Tuning a nanobody against a bacterial acyl carrier protein

The binder covers a largely helical surface of a bacterial acyl carrier protein, where exposed hydrophobic side chains lie among acidic ones. It is a 125-residue nanobody, numbered sequentially rather than by an antibody scheme. Read every binding effect here as a prediction drawn from structures that are themselves computed, not measured.

Target sequence: MAENVEVEKEIVSIISEISGFEEEEITPDKNFFEDLEVDSIKAIEITVALEKKFKISVRDEDIPNITTIKQAVDLVNNLLNAKES

Starting nanobody: QVQLQESGGGLVQAGGSLRLSCAASGGSISNYAMGWFRQAPGKEREFVAASSGSGGSTYYADSVRGRFTISRDNAKNTVYLEMNSLKPEDTAVYYCAAIVIRRTPSGGAGLYFFWGQGTQVTVSS

Computed backbone of the complex, before any changes:
């Protein structure tokens, strides 16, 4: 619960820095590509930043399914939980 | 659908250099962001370098920045990775990828990858 809130805040911060959108505009249902103007390079930058920040490895097969902020948060939480298990 | 074939891998001494090539067919690389990824034994595939389809932007993993250079030649439909100051830690299978944003069947936009077969790079100490 508290871990999920901290993860979301960190993800929003990373996306804000790379996309240029203010954190207040980055809501869970926003699509990276349609709503936040994230191009392919920025998407890769975001993924790399998440891996570094959270010490996780995002699998290639998961990347196409991560299109919203909520999906990114869910992926990071799932990977963090798998590491602790 | 675009198809990719890597070449130029091999065995090289630490501190040496290699140039990888990625030849594309079935589509123009100008329509894709092009990237290099690598996978060392027992590890997940990791990002190395990328170049935008417009040619205006490049991005590098921290571990290779300053040592590796991605470039493209649209006339030859080929992407390159120039690798300098190679380290044993750079040992991996290197994969070329074509990267595009497309509309998903569910209606939103998503990121899609088309992968090559890989080329082995081995850096000996």
């Amino acid at each position: 619960m508290a871990e999920n809130v901290e993860v979301e805040k960190e993800i929003v911060s990373i996306i804000s820095e790379i996309s240029g959108f203010e954190e207040e505009e980055i809501t869970p249902d926003k699509n990276f590509f349609e709503d936040l103007e994230v191009d392919s390079i920025k998407a890769i930058e975001i993924t790399v930043a998440l891996e570094k920040k959270f010490k996780i490895s995002v699998r290639d097969e998961d990347i196409p399914n991560i299109t919203t902020i909520k999906q990114a948060v869910d992926l990071v939480n799932n990977l963090l939980n798998a590491k602790e298990s | 659908q675009v198809q990719l074939q890597e070449s130029g891998g091999g065995l090289v001494q630490a501190g040496g250099s290699l140039r990888l090539s990625c030849a594309a067919s079935g589509g123009s690389i100008s329509n894709y962001a092009m990237g290099w990824f690598r996978q060392a034994p027992g590890k997940e595939r990791e990002f190395v370098a990328a170049s935008s389809g417009s040619g205006g932007s490049t991005y590098y993993a921290d571990s290779v920045r300053g040592r590796f250079t991605i470039s493209r030649d649209n006339a030859k439909n080929t992407v390159y990775l120039e690798m300098n100051s190679l380290k044993p830690e750079d040992t991996a299978v290197y994969y070329c990828a074509a990267i595009v944003i497309r509309r998903t069947p569910s209606g939103g936009a998503g990121l899609y990858f088309f992968w090559g077969q890989g080329t082995q790079v081995t850096v000996s100490s």

At the start, the binder's CDR3 loop lies across target F33, E34 and I63, while CDR2 and the framework cover target I41, I44 and V48. Each round edits the template, meaning the best design so far, and is judged against it. Edits always name binder residues.

1. With T58A and I101L, predicted engagement of the target wanes. Binder position 58 has no steady contact either way. In CDR3, I101 rests against target F33 and D39, whereas leucine keeps only F33, and binder A109 also loses its backbone hydrogen bond to target N31 and its packing on E34. Moving the side chain's branch point may unsettle the loop, though T58A could contribute. The template stays.

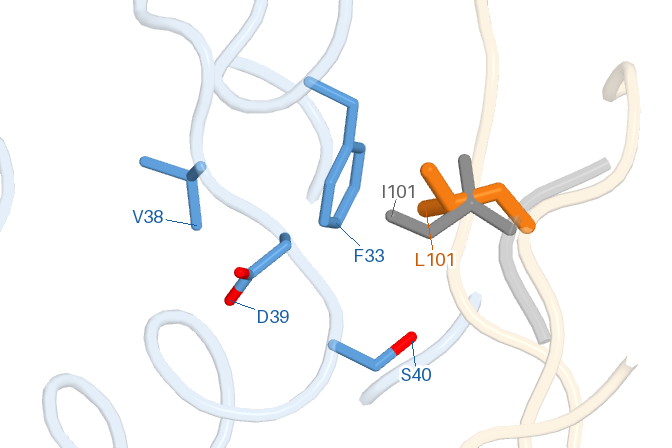
I101L beside target F33, V38, D39 and S40, with the old side chain gray, the new one orange and target residues blue. The close-ups each come from a single predicted structure, whose polar contacts are dashed; the description keeps to bonds found in a majority of the models.

2. S52N and A109S leave the binder's modelled hold about as it was. In CDR2, asparagine lies against target I41 just as serine does. S109 keeps alanine's contacts with target N31, F33 and E34 and adds a hydrogen bond to E34. Such a bond may gain little because both partners must give up water to form it. Neither edit is kept.

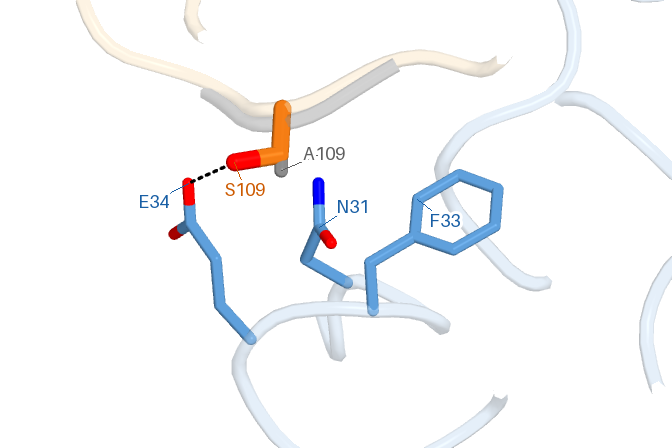
A109S beside target N31, F33 and E34.

3. In this model, I99T and L111V appear to leave the binder far worse at binding, with no reliable placement on the target. In the template, I99 only grazes target S40 and I44, but L111 nestles among F33, S40 and I63. Valine may be too short to fill that space, while threonine makes the start of CDR3 more polar. Both are dropped.

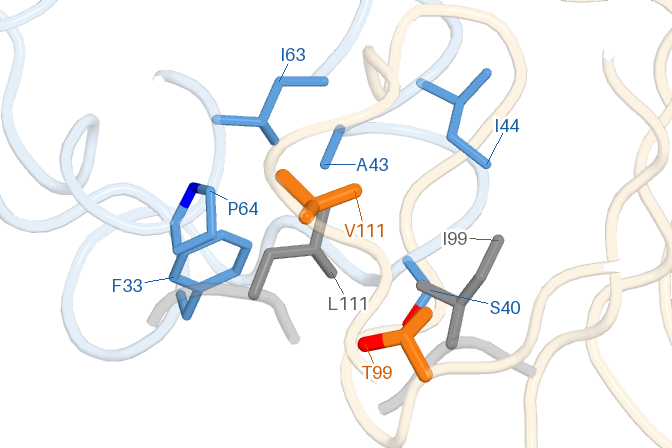
L111V and I99T overlaid on the template's pose, near target F33, S40, I44 and I63.

4. The variant with A33Q and F113M is predicted to be much looser than the template, and its position is uncertain. Binder A33, in CDR1, sits at the edge of contact with target S40 and I41, where glutamine may lack room. Methionine replaces the rigid ring that F113 lays on target I63 with a flexible chain. Either could be responsible, and neither is kept.

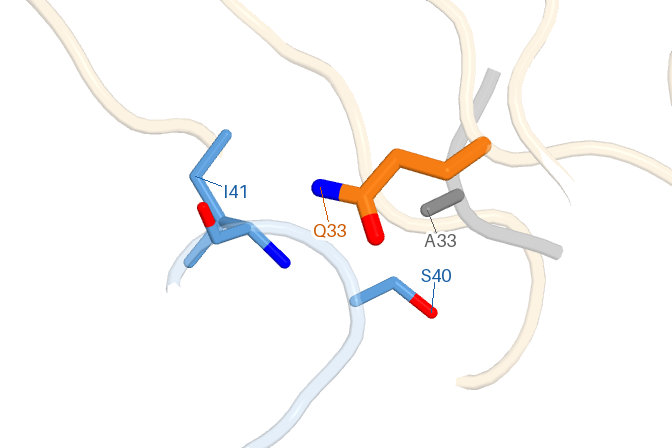
A33Q beside target S40 and I41.

5. With G110E and L111F, the binder is expected to hold the target far less firmly, and the model cannot settle on a pose. G110 passes close to target F33, P64 and T67, so glutamate would bring bulk and charge to a mostly nonpolar spot. Phenylalanine keeps position 111 hydrophobic but may be too broad for leucine's niche. The template is unchanged.

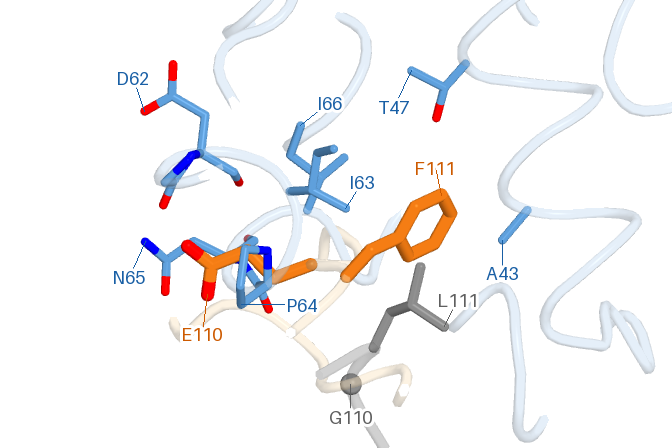
L111F and G110E overlaid on the template's pose, near target A43, T47, I63 and P64.

6. G108Q with A109L is a predicted improvement in binding. G108 merely skims target N31 and E34, whereas glutamine reaches T67 and hydrogen-bonds to it. L109 retains the backbone bond to target N31 and the packing on F33 and E34, though it loses the backbone bond to E34. The new polar contact and the larger nonpolar side chain plausibly outweigh that loss. This variant becomes the template.

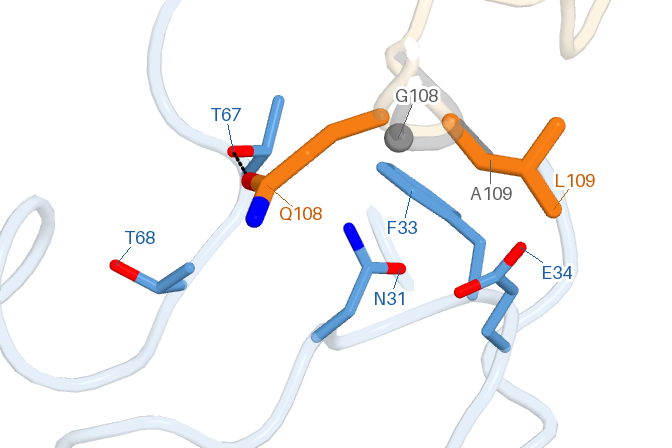
A109L and G108Q beside target N31, F33, E34 and T67.

7. After R103P and Q108P, computed engagement is essentially unchanged. The prolines remove two CDR3 interactions, the salt bridge from R103 to target E34 and the hydrogen bond from Q108 to T67, while binder L109 regains its backbone bond to E34. That bond, or a stiffer loop, may compensate, so neither lost contact looks indispensable here. The template stays.

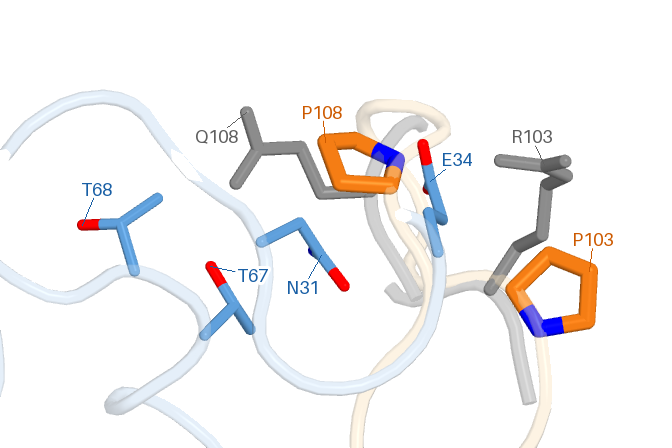
Q108P and R103P near target N31, E34, T67 and T68.

8. V100I, Q108E and L109I loosen the modelled hold. Position 100 brushes target S40 before and after, and I109 keeps the same partners as leucine. The visible difference is at 108, where glutamate loses the hydrogen bond to target T67 and only skirts T67 and Q71. Since round 7 tolerates losing that bond, added negative charge near an acidic target or isoleucine's shape may matter more. All three are discarded.

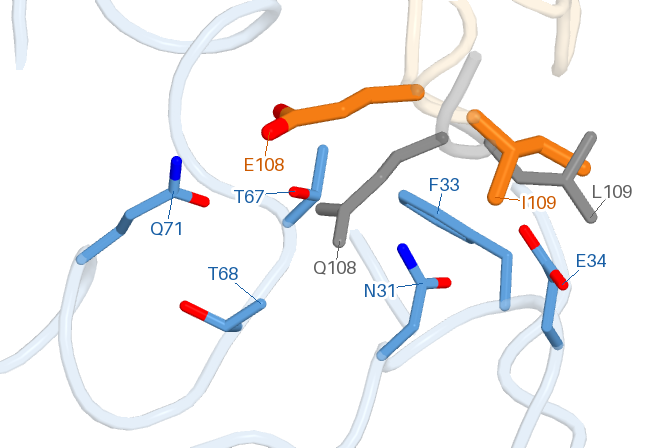
L109I and Q108E beside target N31, F33, E34, T67 and Q71.

9. A33R, V100E and I101G appear to make the modelled binder much worse at binding, leaving no trustworthy pose. Binder A33 and V100 both sit near target S40, and each now carries a long, charged side chain. Glycine also strips away the packing of I101 against target F33 and D39. Crowding and lost contact are both plausible causes, and nothing carries forward.

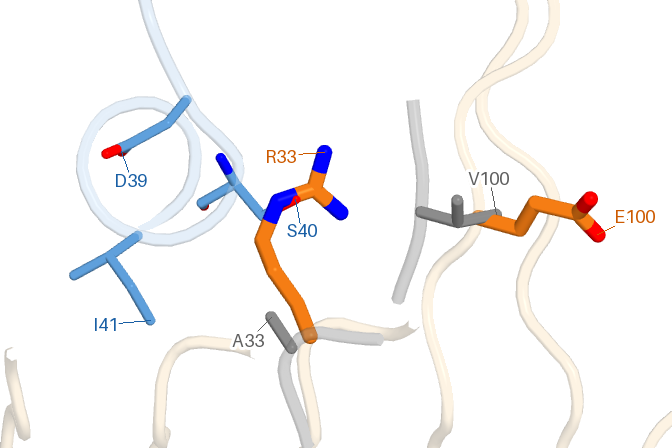
A33R and V100E overlaid on the template's pose, near target D39, S40 and I41.

10. The variant with S57T and G110A is predicted to bind more tightly than the template. In CDR2, binder S57 has no steady partner, but threonine packs against target I41. In CDR3, alanine turns glycine's glancing approach into packing on target P64. Each edit adds a single methyl group beside a nonpolar surface, which probably fills a small gap, though their shares cannot be separated. Both enter the template.

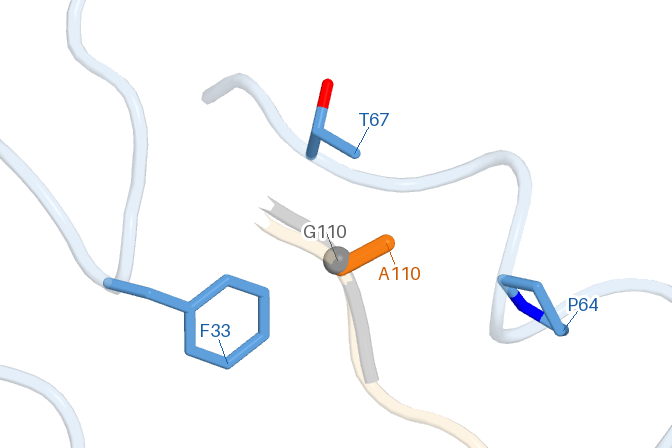
G110A beside target F33, P64 and T67.

11. With L109H and L111H, the predicted grip is far weaker and the binder has no dependable placement. Both template leucines lean on target F33, and L111 also meets S40, A43 and I63. Histidine's flat, polar ring is probably a poor substitute on this hydrophobic patch. The leucines stay.

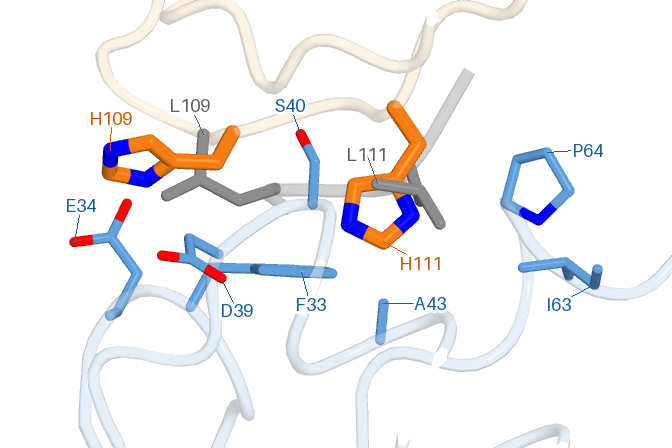
L111H and L109H near target F33, E34, A43 and I63.

12. V100G, R103P and L109R are a large step backward in predicted binding. Position 100 still grazes target S40, P103 gives up the salt bridge to E34, and R109 packs on F33 and E34 but loses the backbone bond to N31. R103P is tolerated in round 7, in different company, so suspicion falls more on that lost bond or on glycine loosening CDR3. None is retained.

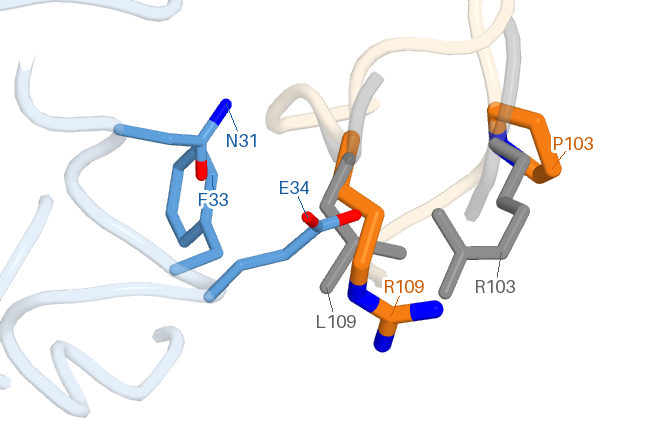
L109R and R103P near target N31, F33 and E34.

13. With S51E, S52N and T104N, modelled engagement strengthens. Binder S52 only brushes target I41 in this template, and asparagine restores the packing. E51 remains marginal to I41, while N104 lightly approaches T67 as well as P64. The contact at 52 is the clearest change, but S52N brings no gain alongside A109S in round 2, so it cannot claim the credit. All three join the template.

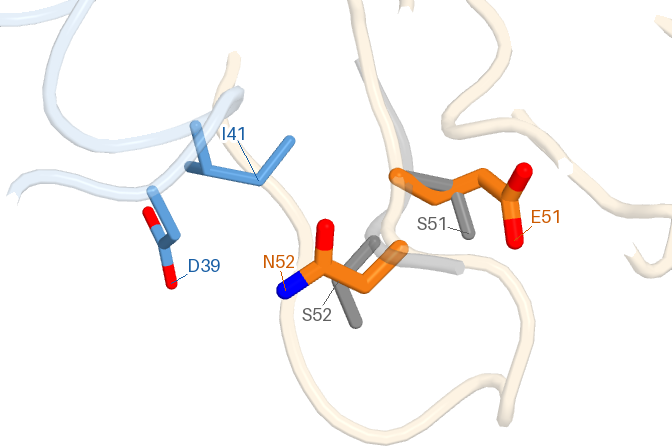
S52N and S51E beside target D39 and I41.

14. N52P, N104D and L109I leave the computed hold much looser. P52 still packs on target I41, I109 keeps leucine's partners, and D104 loses only faint contact with P64 and T67. The contacts do not explain so large a drop. Proline may strain CDR2, aspartate may be repelled by the acidic target, and L109I also features in the weaker variant of round 8. The template stands.

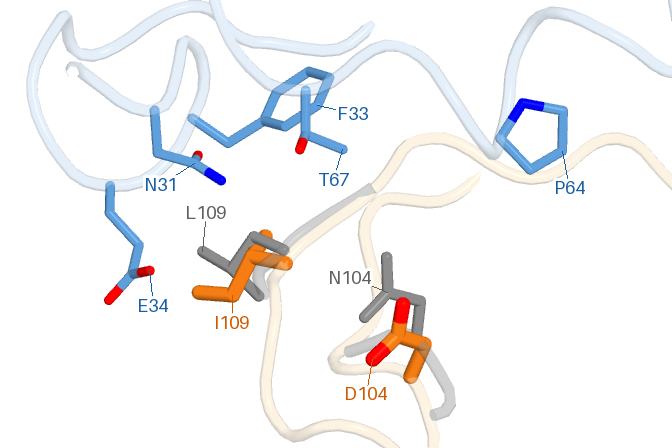
L109I and N104D near target N31, F33, E34, P64 and T67.

15. In the model, A33Y, L111Y and Y112T make the binder far worse at binding, and its pose becomes unreliable. Tyrosine may crowd both position 33, beside target S40, and position 111, among target F33, S40, A43 and I63. Threonine meanwhile removes the ring that Y112 rests on target P64. All are set aside.

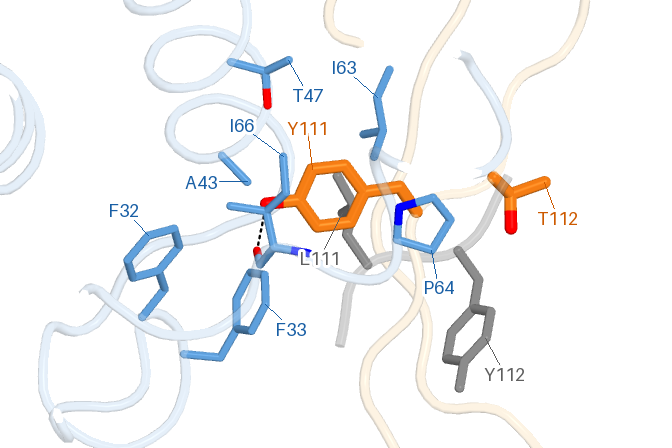
L111Y and Y112T near target F33, A43, I63 and P64.

16. The variant with L109D and L111V is predicted to be much looser. D109 still packs on target F33 and E34 and swaps the backbone bond to N31 for one to E34, but it places a negative charge close to that glutamate. V111 keeps target F33 and I63 while losing S40 and A43. Repulsion and an underfilled niche are the likely costs, and the template stays.

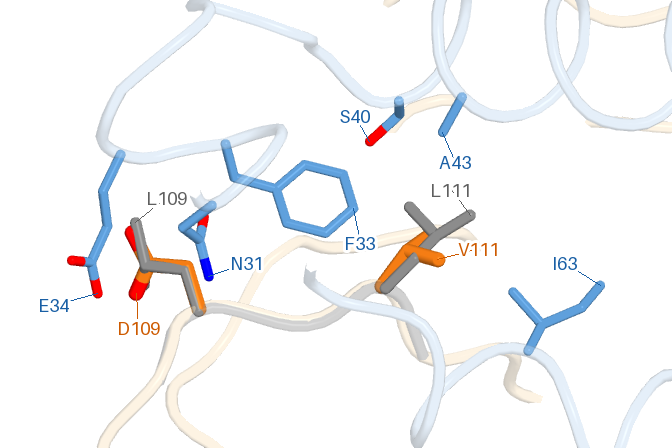
L109D and L111V beside target F33, E34, S40, A43 and I63.

17. With R103I and L109A, the binder is expected to hold on far less firmly. I103 trades the salt bridge to target E34 for packing on F33. A109 keeps N31 and F33 but no longer packs on E34. Round 7 tolerates losing the salt bridge with leucine still at 109, so releasing E34 from both positions may be what hurts. Neither edit is kept.

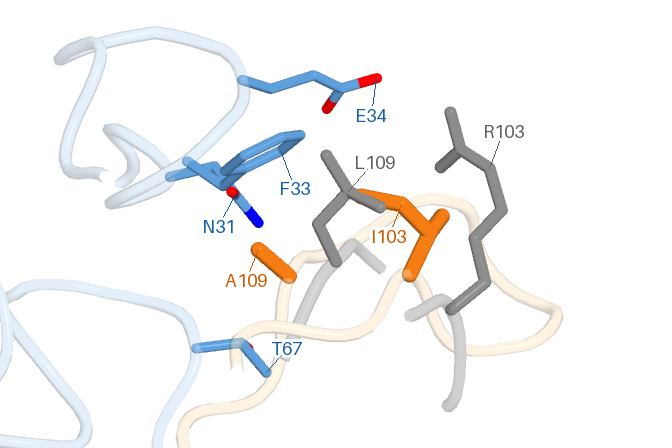
L109A and R103I beside target N31, F33 and E34.

18. A50K, R103L and Y112T are a major setback for predicted binding, with no credible pose. Binder A50, in CDR2, lies near target I41 and I44, an unwelcoming place for lysine's length and charge. The other edits remove the salt bridge to target E34 and the ring against P64. Their effects cannot be untangled, and the template stands.

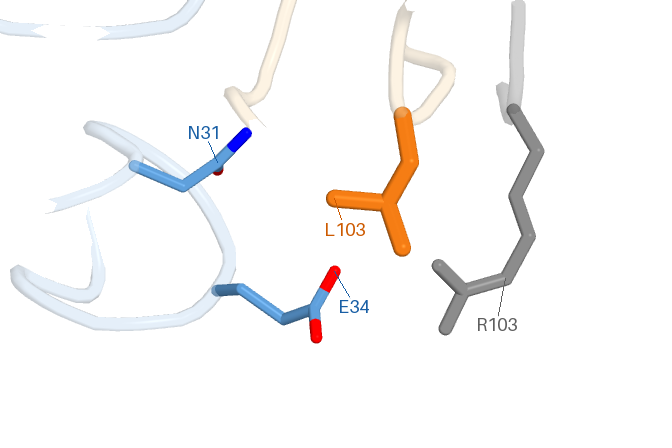
R103L overlaid on the template's pose, near target N31 and E34.

The best design is the template from round 13, carrying S51E, S52N, S57T, T104N, G108Q, A109L and G110A. It is predicted to bind far better than the starting nanobody, with a confidently modelled interface.

Final nanobody: QVQLQESGGGLVQAGGSLRLSCAASGGSISNYAMGWFRQAPGKEREFVAAENGSGGTTYYADSVRGRFTISRDNAKNTVYLEMNSLKPEDTAVYYCAAIVIRRNPSGQLALYFFWGQGTQVTVSS

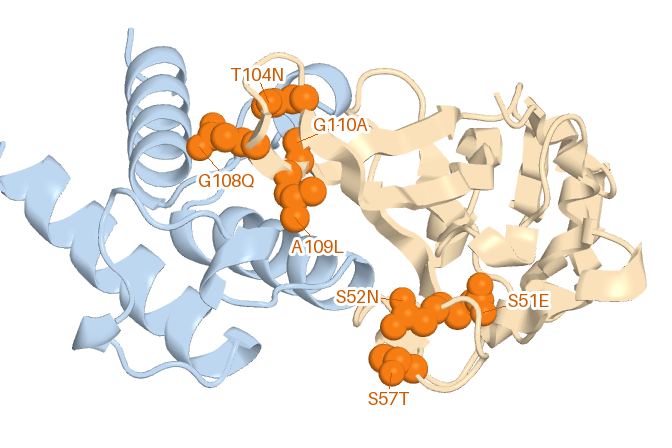
The whole final complex, with the target pale blue, the binder pale orange and side chains that differ from the start as orange spheres.

The predictions favor closely fitted nonpolar side chains over target F33, I63 and P64: binder I101, L109, A110, L111, Y112 and F113. Every variant that replaces L111 fares far worse, although each carries other edits too. On the neighbouring patch, binder N52 and T57 cover target I41, while F47 and Y59, never edited, cover I44 and V48.

Around these patches, the favored design keeps a backbone bond from binder 109 to target N31 and a hydrogen bond from Q108 to T67. Binder R103, R45 and D62 form salt bridges with target E34, D60 and K52 respectively, of which only the first is tested, and it can be spared in one setting. The predictions argue against bulk at binder 33, lysine at 50, and acidic side chains at 100, 104 or 108 through 110, although E51 is accommodated. They lean toward modest additions that extend packing while preserving the hydrophobic anchors.